# Side-chain edits in a helical minibinder for allograft inflammatory factor 1

## The starting design

The target was allograft inflammatory factor 1, and the binder was a miniprotein of 71 residues. All structures and outcomes here were computed, and none was measured in an assay.

Target sequence: MSQSKDLQGGKAFGLLKAQQEERLDGINKHFLDDPKYSSDEDLQSKLEAFKTKYMEFDLNGNGDIDIMSLKRMLEKLGVPKTHLELKKLIREVSSGSEETFSYSDFLRMMLGKRSAILRMILMYEEKNKEHQKPTGPPAKKAISELP

Starting binder sequence: SRRLRRAERRVERELARARRERRRILRRLSRMGAGGDLATLWEFAAPLAEIQIDLLEEELREIRRAMRRAQ

Structure prediction before any mutation:
């Protein structure tokens, strides 16, 4: 069994992933130094977790998520978006790009108010799960009762 | 105007759909737990859904403002 062909393919992929991770570590250092986030006591551990989560996406050579990769990922979840919808979403999140979503964009979104609201909803649902029996579709309080 | 009323109804339908999608995403996250398949993608889809809803709500406000001016 020759390892040279498989090793070179795996080695090239591993080197790409190592280079991408090093770039993300650099971006994490910038966020750690940013006064906007300095009050977040858990920031360093959050950034490490977000780096790992971001590396799970299909990244291009620059370490960005392009619009077609985002489209494919959302289709996997059964929540498809049109190309136009994705362009609008990327434009709203990205600092000037219409076609790519960067790790910096990901961090700004995941550290933002929208993700804080998501966390609160999920924590509330966890508490209710401890007090409820499975019975059928329950009337959950989370989304319809939040601003 | 008829054009503005059609635009309002379109955006209202899109907004209702986006809100249903957000509820579906959050239900899946609540069932999934921390180690679920594709968990990171689901965790990202929720704030994206919030952004889409925010954009649609702003568009609806703009349409309704324009309709008031046309009266």
């Amino acid at each position: 069994m020759s390892q040279s062909k498989d090793l070179q393919g795996g080695k090239a992929f591993g080197l790409l992933k190592a280079q991408q991770e090093e770039r993300l570590d650099g971006i994490n250092k910038h966020f750690l130094d940013d006064p906007k986030y300095s009050s977040d006591e858990d920031l360093q551990s959050k950034l490490e977790a977000f780096k790992t989560k971001y590396m799970e996406f299909d990244l291009n050579g620059n370490g960005d998520i392009d619009i077609m990769s985002l489209k494919r990922m959302l289709e996997k979840l059964g929540v498809p978006k049109t190309h136009l919808e994705l362009k609008k979403l990327i434009r709203e999140v990205s600092s000037g790009s219409e076609e790519t979503f960067s790790y910096s964009d990901f961090l700004r979104m995941m550290l933002g108010k929208r993700s804080a609201i998501l966390r609160m909803i999920l924590m509330y649902e966890e508490k209710n799960k401890e007090h409820q029996k499975p019975t059928g579709p329950p009337a959950k309080k989370a989304i319809s009762e939040l601003p | 105007s008829r054009r503005l009323r059609r635009a309002e109804r379109r955006v209202e339908r899109e907004l209702a759909r986006a809100r249903r999608e957000r509820r579906r995403i959050l239900r899946r996250l609540s069932r999934m737990g921390a180690g679920g398949d594709l968990a990171t993608l689901w965790e990202f889809a929720a704030p994206l859904a919030e952004i889409q809803i925010d954009l649609l709500e702003e568009e609806l406000r703009e349409i309704r403002r324009a309709m008031r001016r046309a009266q």

Binder helix 2 lay along a hydrophobic surface, with L41, F44, L48 and I51 against target residues including F57, L77, L89, F106 and M109. Helix 1 touched target V79, L118 and L122. Salt bridges included binder E21 to target K81 and binder D54 to target R114. Each mutant was made from, and compared with, the best design so far, called the working design.

## Helix 2 and the end of helix 1

L41→I was predicted to bind far worse. The leucine had packed against target F57, M73 and L77, and the mutant had no reliable pose. Isoleucine branches closer to the backbone, which may have fitted this helical site poorly.

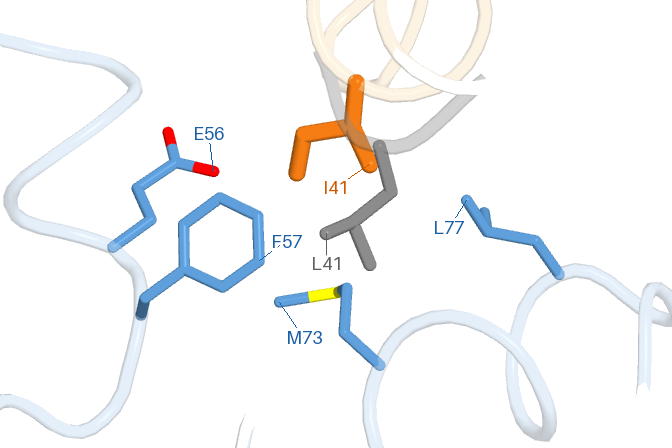
L41→I near target F57, M73 and L77, with the old side chain gray, the new one orange and target residues blue. The close-ups each come from a single predicted structure, whose polar contacts are dashed; the text follows the consensus of the predictions, so the two can differ.

For I51→D, the predicted effect was strongly negative. The isoleucine had contacted target L89, E92, M109 and R114, whereas the mutant could not be placed with confidence. Aspartate probably removed useful nonpolar packing while bringing a negative charge close to target E92.

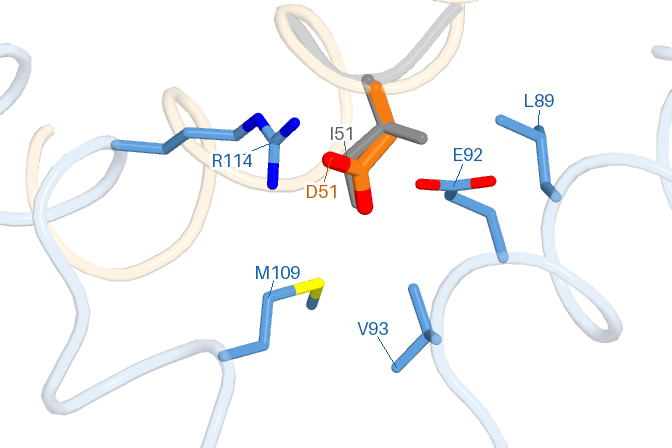
I51→D, overlaid on the earlier pose, with target L89, E92, M109 and R114.

R23→K/S30→R outperformed in silico and became the working design. Position 23 had no steady target contact in either form. Binder R30 replaced the serine's backbone hydrogen bond to target K129 with packing on L122 and a salt bridge to E125, making it the likelier contributor, although it was not tested alone. Elsewhere, binder E43 lost its salt bridge to target K53, and binder F44 exchanged target F57 for M110.

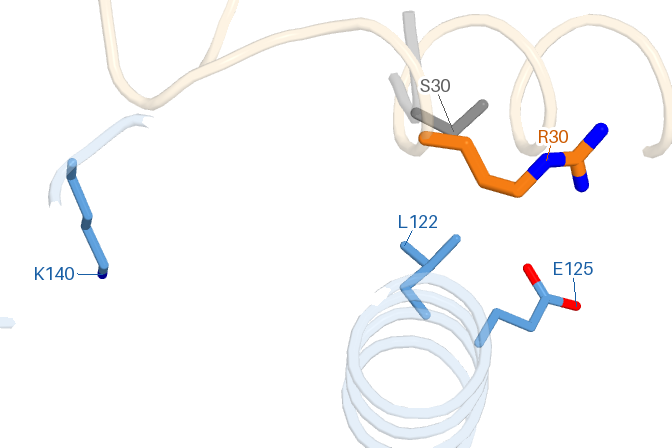
S30→R with target L122, E125 and K140.

E43→G was predicted to be highly damaging and left the pose uncertain. The glutamate had only grazed target M110, so contacts did not explain the result. Glycine's flexibility may have destabilized helix 2.

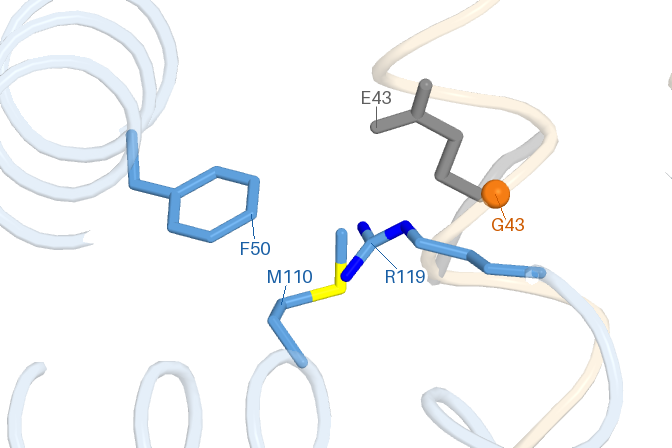
E43→G, overlaid on the earlier pose, with target F50, M110 and R119.

## The target's 79–81 loop and central hydrophobic surface

E21→K was expected to reduce affinity sharply. The glutamate had rested on target V79 and formed a salt bridge with K81, and no dependable pose emerged for the mutant. Reversing the charge probably turned that attraction into repulsion.

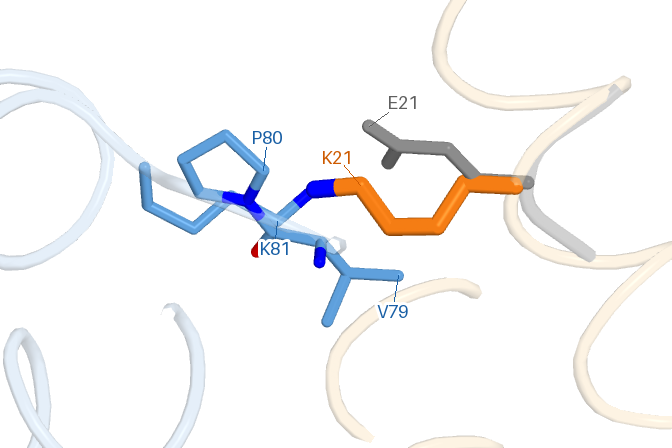
E21→K, overlaid on the earlier pose, with target V79, P80 and K81.

L41→Y/E50→P underperformed badly in silico, with no settled pose. Tyrosine may have been too bulky for the leucine's place against target F57, M73 and L77. Proline, replacing a glutamate that lay against target R114, could have disrupted helix 2. Either edit might have been responsible.

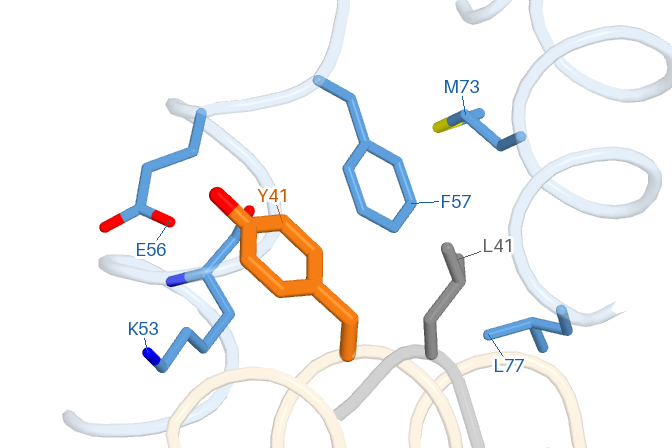
L41→Y, overlaid on the earlier pose, with target K53, F57, M73 and L77.

L26→I/E43→R/F44→V was predicted to bind much worse, and its placement was unresolved. Binder L26 had touched target L118, and binder E43 had made little contact. Binder F44 had reached target L70, F101, F106, M109 and M110, a pocket that valine is probably too small to fill, although the three edits were not separated.

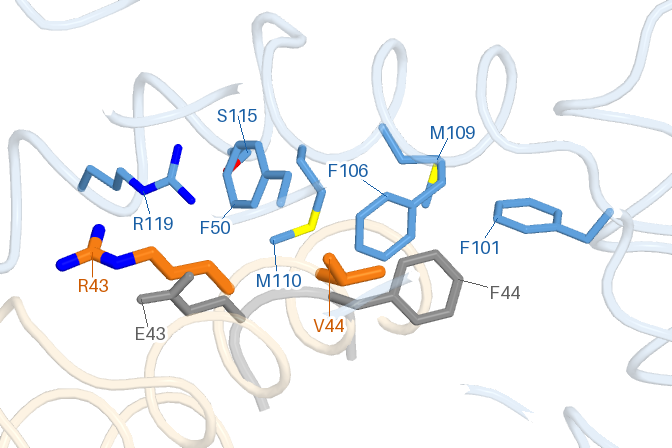
F44→V/E43→R, overlaid on the earlier pose, with target F50, F101, F106, M109 and R119.

The predicted effect of L26→A was negative. Alanine lost the leucine's contact with target L118, and the pose shifted. Binder L29 left target L122, and binder R30 lost its salt bridge to target E125, suggesting that the larger side chain helped seat this end of helix 1.

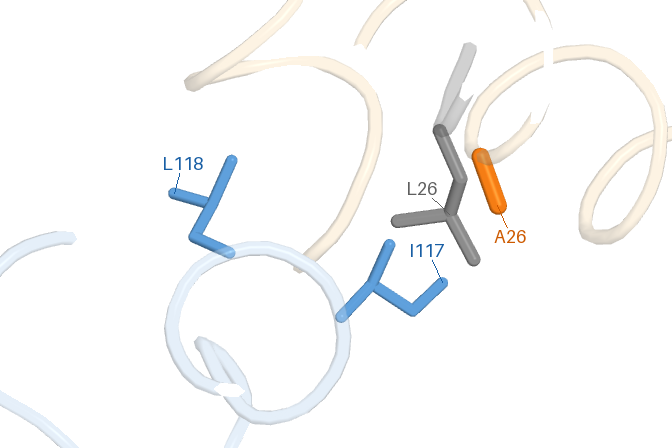
L26→A with target I117 and L118.

E43→L/L48→F/L55→E was expected to reduce affinity greatly. Binder L43 gained packing on target L118. Binder F48 kept target L89 and M109 but exchanged L74 for L70 and F101, while binder L41 lost target F57. Binder E55 still lay against target E92, now pairing like charges. Repulsion there and crowding around the new ring were both plausible causes.

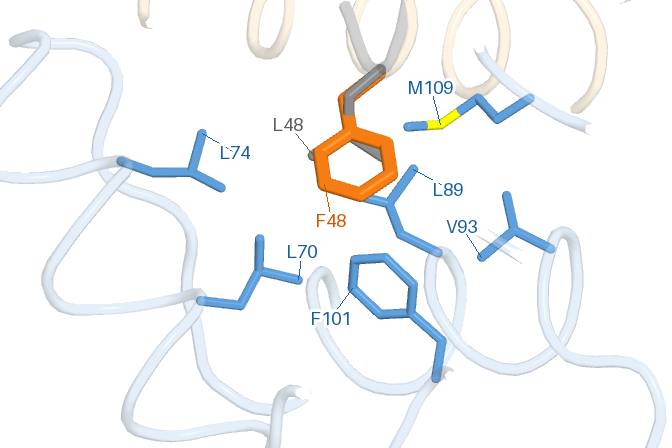
L48→F with target L70, L74, L89, F101 and M109.

## The first turns of helix 2

T40→I/L41→D/E50→D was predicted to be advantageous and was carried forward. Binder I40 extended the threonine's packing on target K53 to A49 and F50. Binder D41 gave up target F57, kept M73 and L77, and formed a salt bridge with K53, while binder D50 stayed against target R114. No edit was isolated, but position 41 evidently could take a short acid in this combination, probably because the lysine offset its charge.

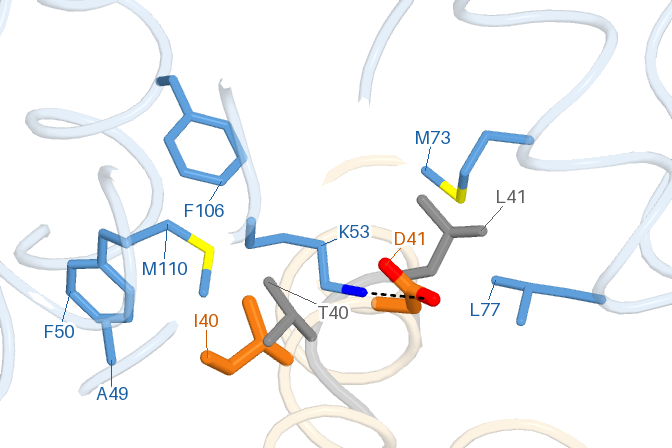
L41→D/T40→I with target A49, F50, K53, M73 and L77.

A39→L was predicted to bind better and joined the working design. Neither side chain touched the target consistently, so the contacts offered no explanation.

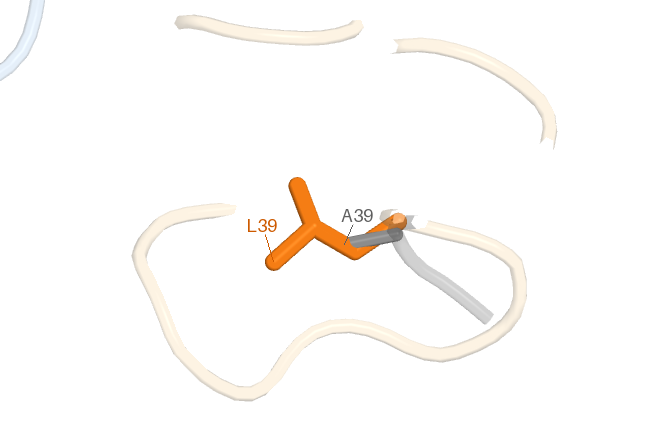
A39→L, with no target residue close enough to be drawn.

F44→M/D54→E was predicted to be tolerated, ranking about level, and was not retained. Methionine kept the phenylalanine's contacts with target F57, M73, F101, F106, M109 and M110, losing only L70. Glutamate preserved the salt bridge to target R114. Each edit conserved the character of its site, which probably accounted for the similar outcome.

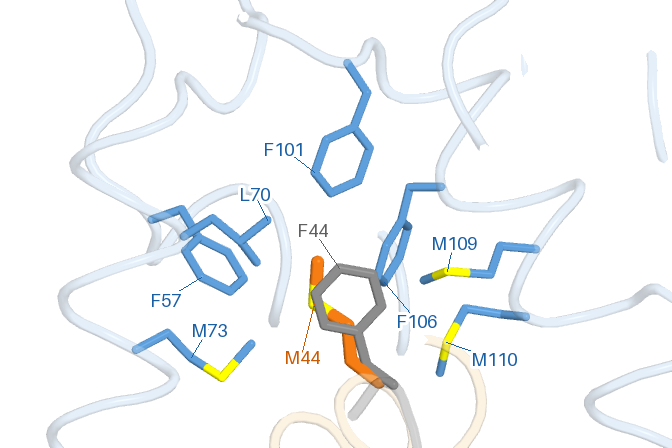
F44→M with target F57, F101, F106, M109 and M110.

## The flanking contacts and the region around target R114

R30→V/A45→Y underperformed by a wide margin in silico. Valine still touched target E125 but could not form the salt bridge. Where alanine had just brushed target L74 and L77, tyrosine packed against L74, V79 and K81 and hydrogen-bonded to K81. The pose shifted, and binder I25 lost target V79. The ring may have displaced helix 1, although the missing salt bridge could also have mattered.

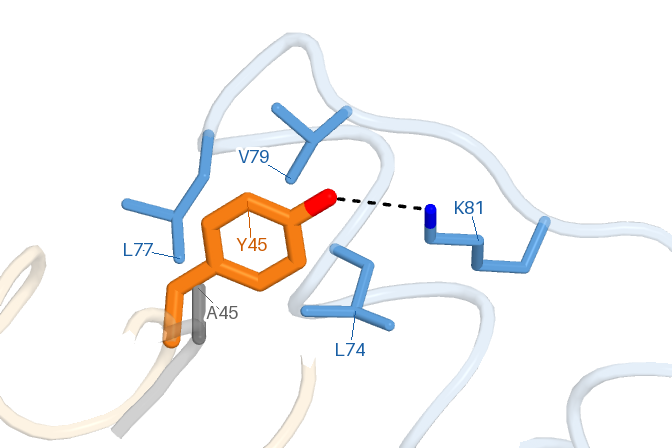
A45→Y with target L74, L77, V79 and K81.

D50→G was predicted to be neutral, and the working design kept its aspartate. Packing against target R114 dwindled to a faint touch, suggesting that this contact had contributed little.

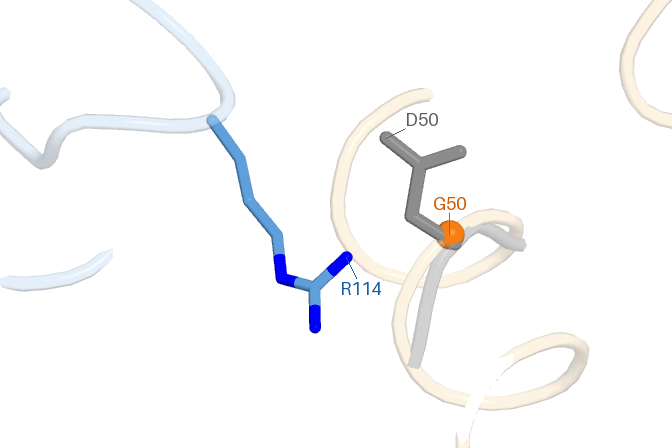
D50→G with target R114.

E21→L/W42→R/E59→W was predicted to be severely damaging and yielded no trustworthy pose. Leucine removed the charge that paired with target K81, and arginine replaced an aromatic ring that had covered target L77. Binder E59 had only skimmed target K88. The first two edits offered the clearer explanations, but their shares were unknown.

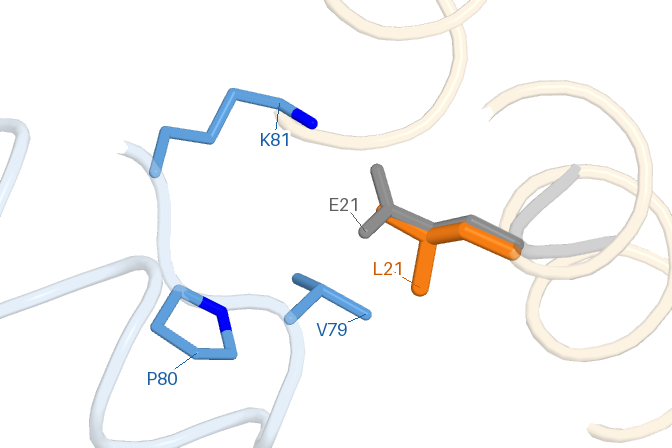
E21→L, overlaid on the earlier pose, with target V79, P80 and K81.

E21→R was predicted to bind worse. Arginine lost both the packing on target V79 and the salt bridge to K81, retaining only a glancing contact with P80. Together with the lysine and leucine mutants, this suggested a preference for an acid here.

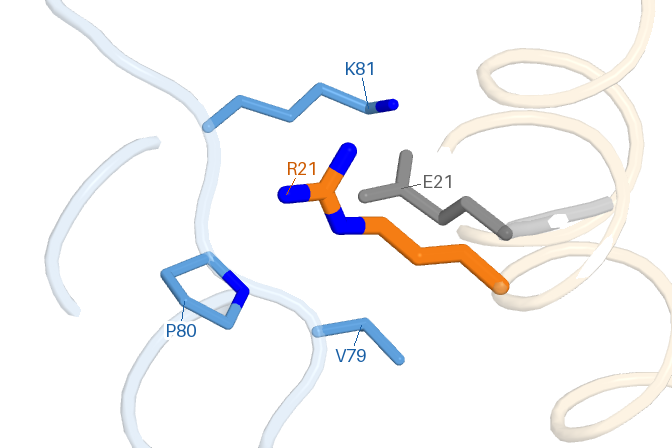
E21→R with target V79, P80 and K81.

P47→I was expected to enhance affinity and was adopted. Proline had packed against target M109 and R114, whereas isoleucine reached M109, M110 and S115. Binder D50 gained a salt bridge to target R114, and binder L48 exchanged target M109 for L70. Isoleucine may have filled the site better while restoring a backbone hydrogen bond within helix 2.

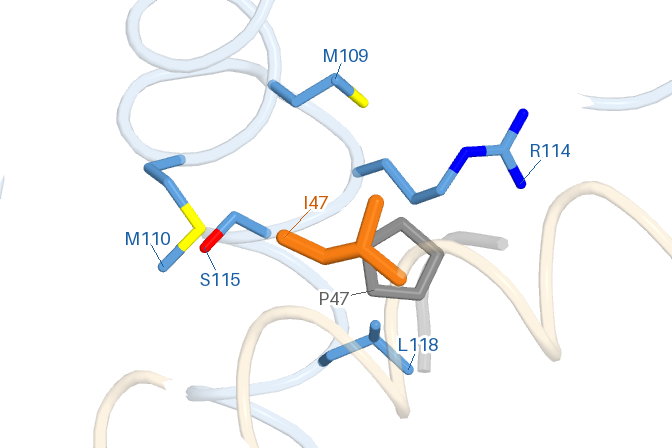
P47→I with target M109, M110, R114, S115 and L118.

## The whole interface

The best design carried R23→K/S30→R/A39→L/T40→I/L41→D/P47→I/E50→D. It was predicted to bind far better than the starting design, and its interface was modelled with confidence.

Best binder sequence: SRRLRRAERRVERELARARRERKRILRRLRRMGAGGDLLIDWEFAAILADIQIDLLEEELREIRRAMRRAQ

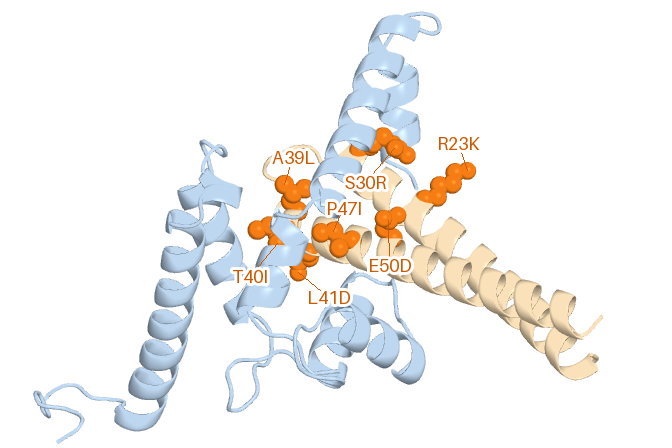
The final complex, with the target pale blue, the binder pale orange and side chains that differ from the start as orange spheres.

The predictions favored a hydrophobic face on helix 2. It centred on a large nonpolar side chain at binder position 44, phenylalanine or apparently methionine, in the pocket around target F101, F106 and M109. Isoleucines at 47 and 51 extended this face, with I40, W42, L48 and L55 around them. On helix 1, leucine at 26 was preferred to alanine near target L118 and L122.

At the edges, the favored designs matched charges: binder E21 with target K81, R30 with target E125, D41 with target K53, and an acid at 54 with target R114. Position 41 was selective, with aspartate accepted alongside I40 and D50, yet isoleucine disfavored. Position 50 tolerated glycine, and leucine was favored at 39 without any steady contact.

The predictions argued against a positive charge at 21, aspartate at 51 and glycine at 43. Less certainly, because they were tested only in combination, they also disfavored valine at 44, aromatic rings at 41, 45 or 48, arginine at 42, proline at 50 and an acid at 55 beside target E92.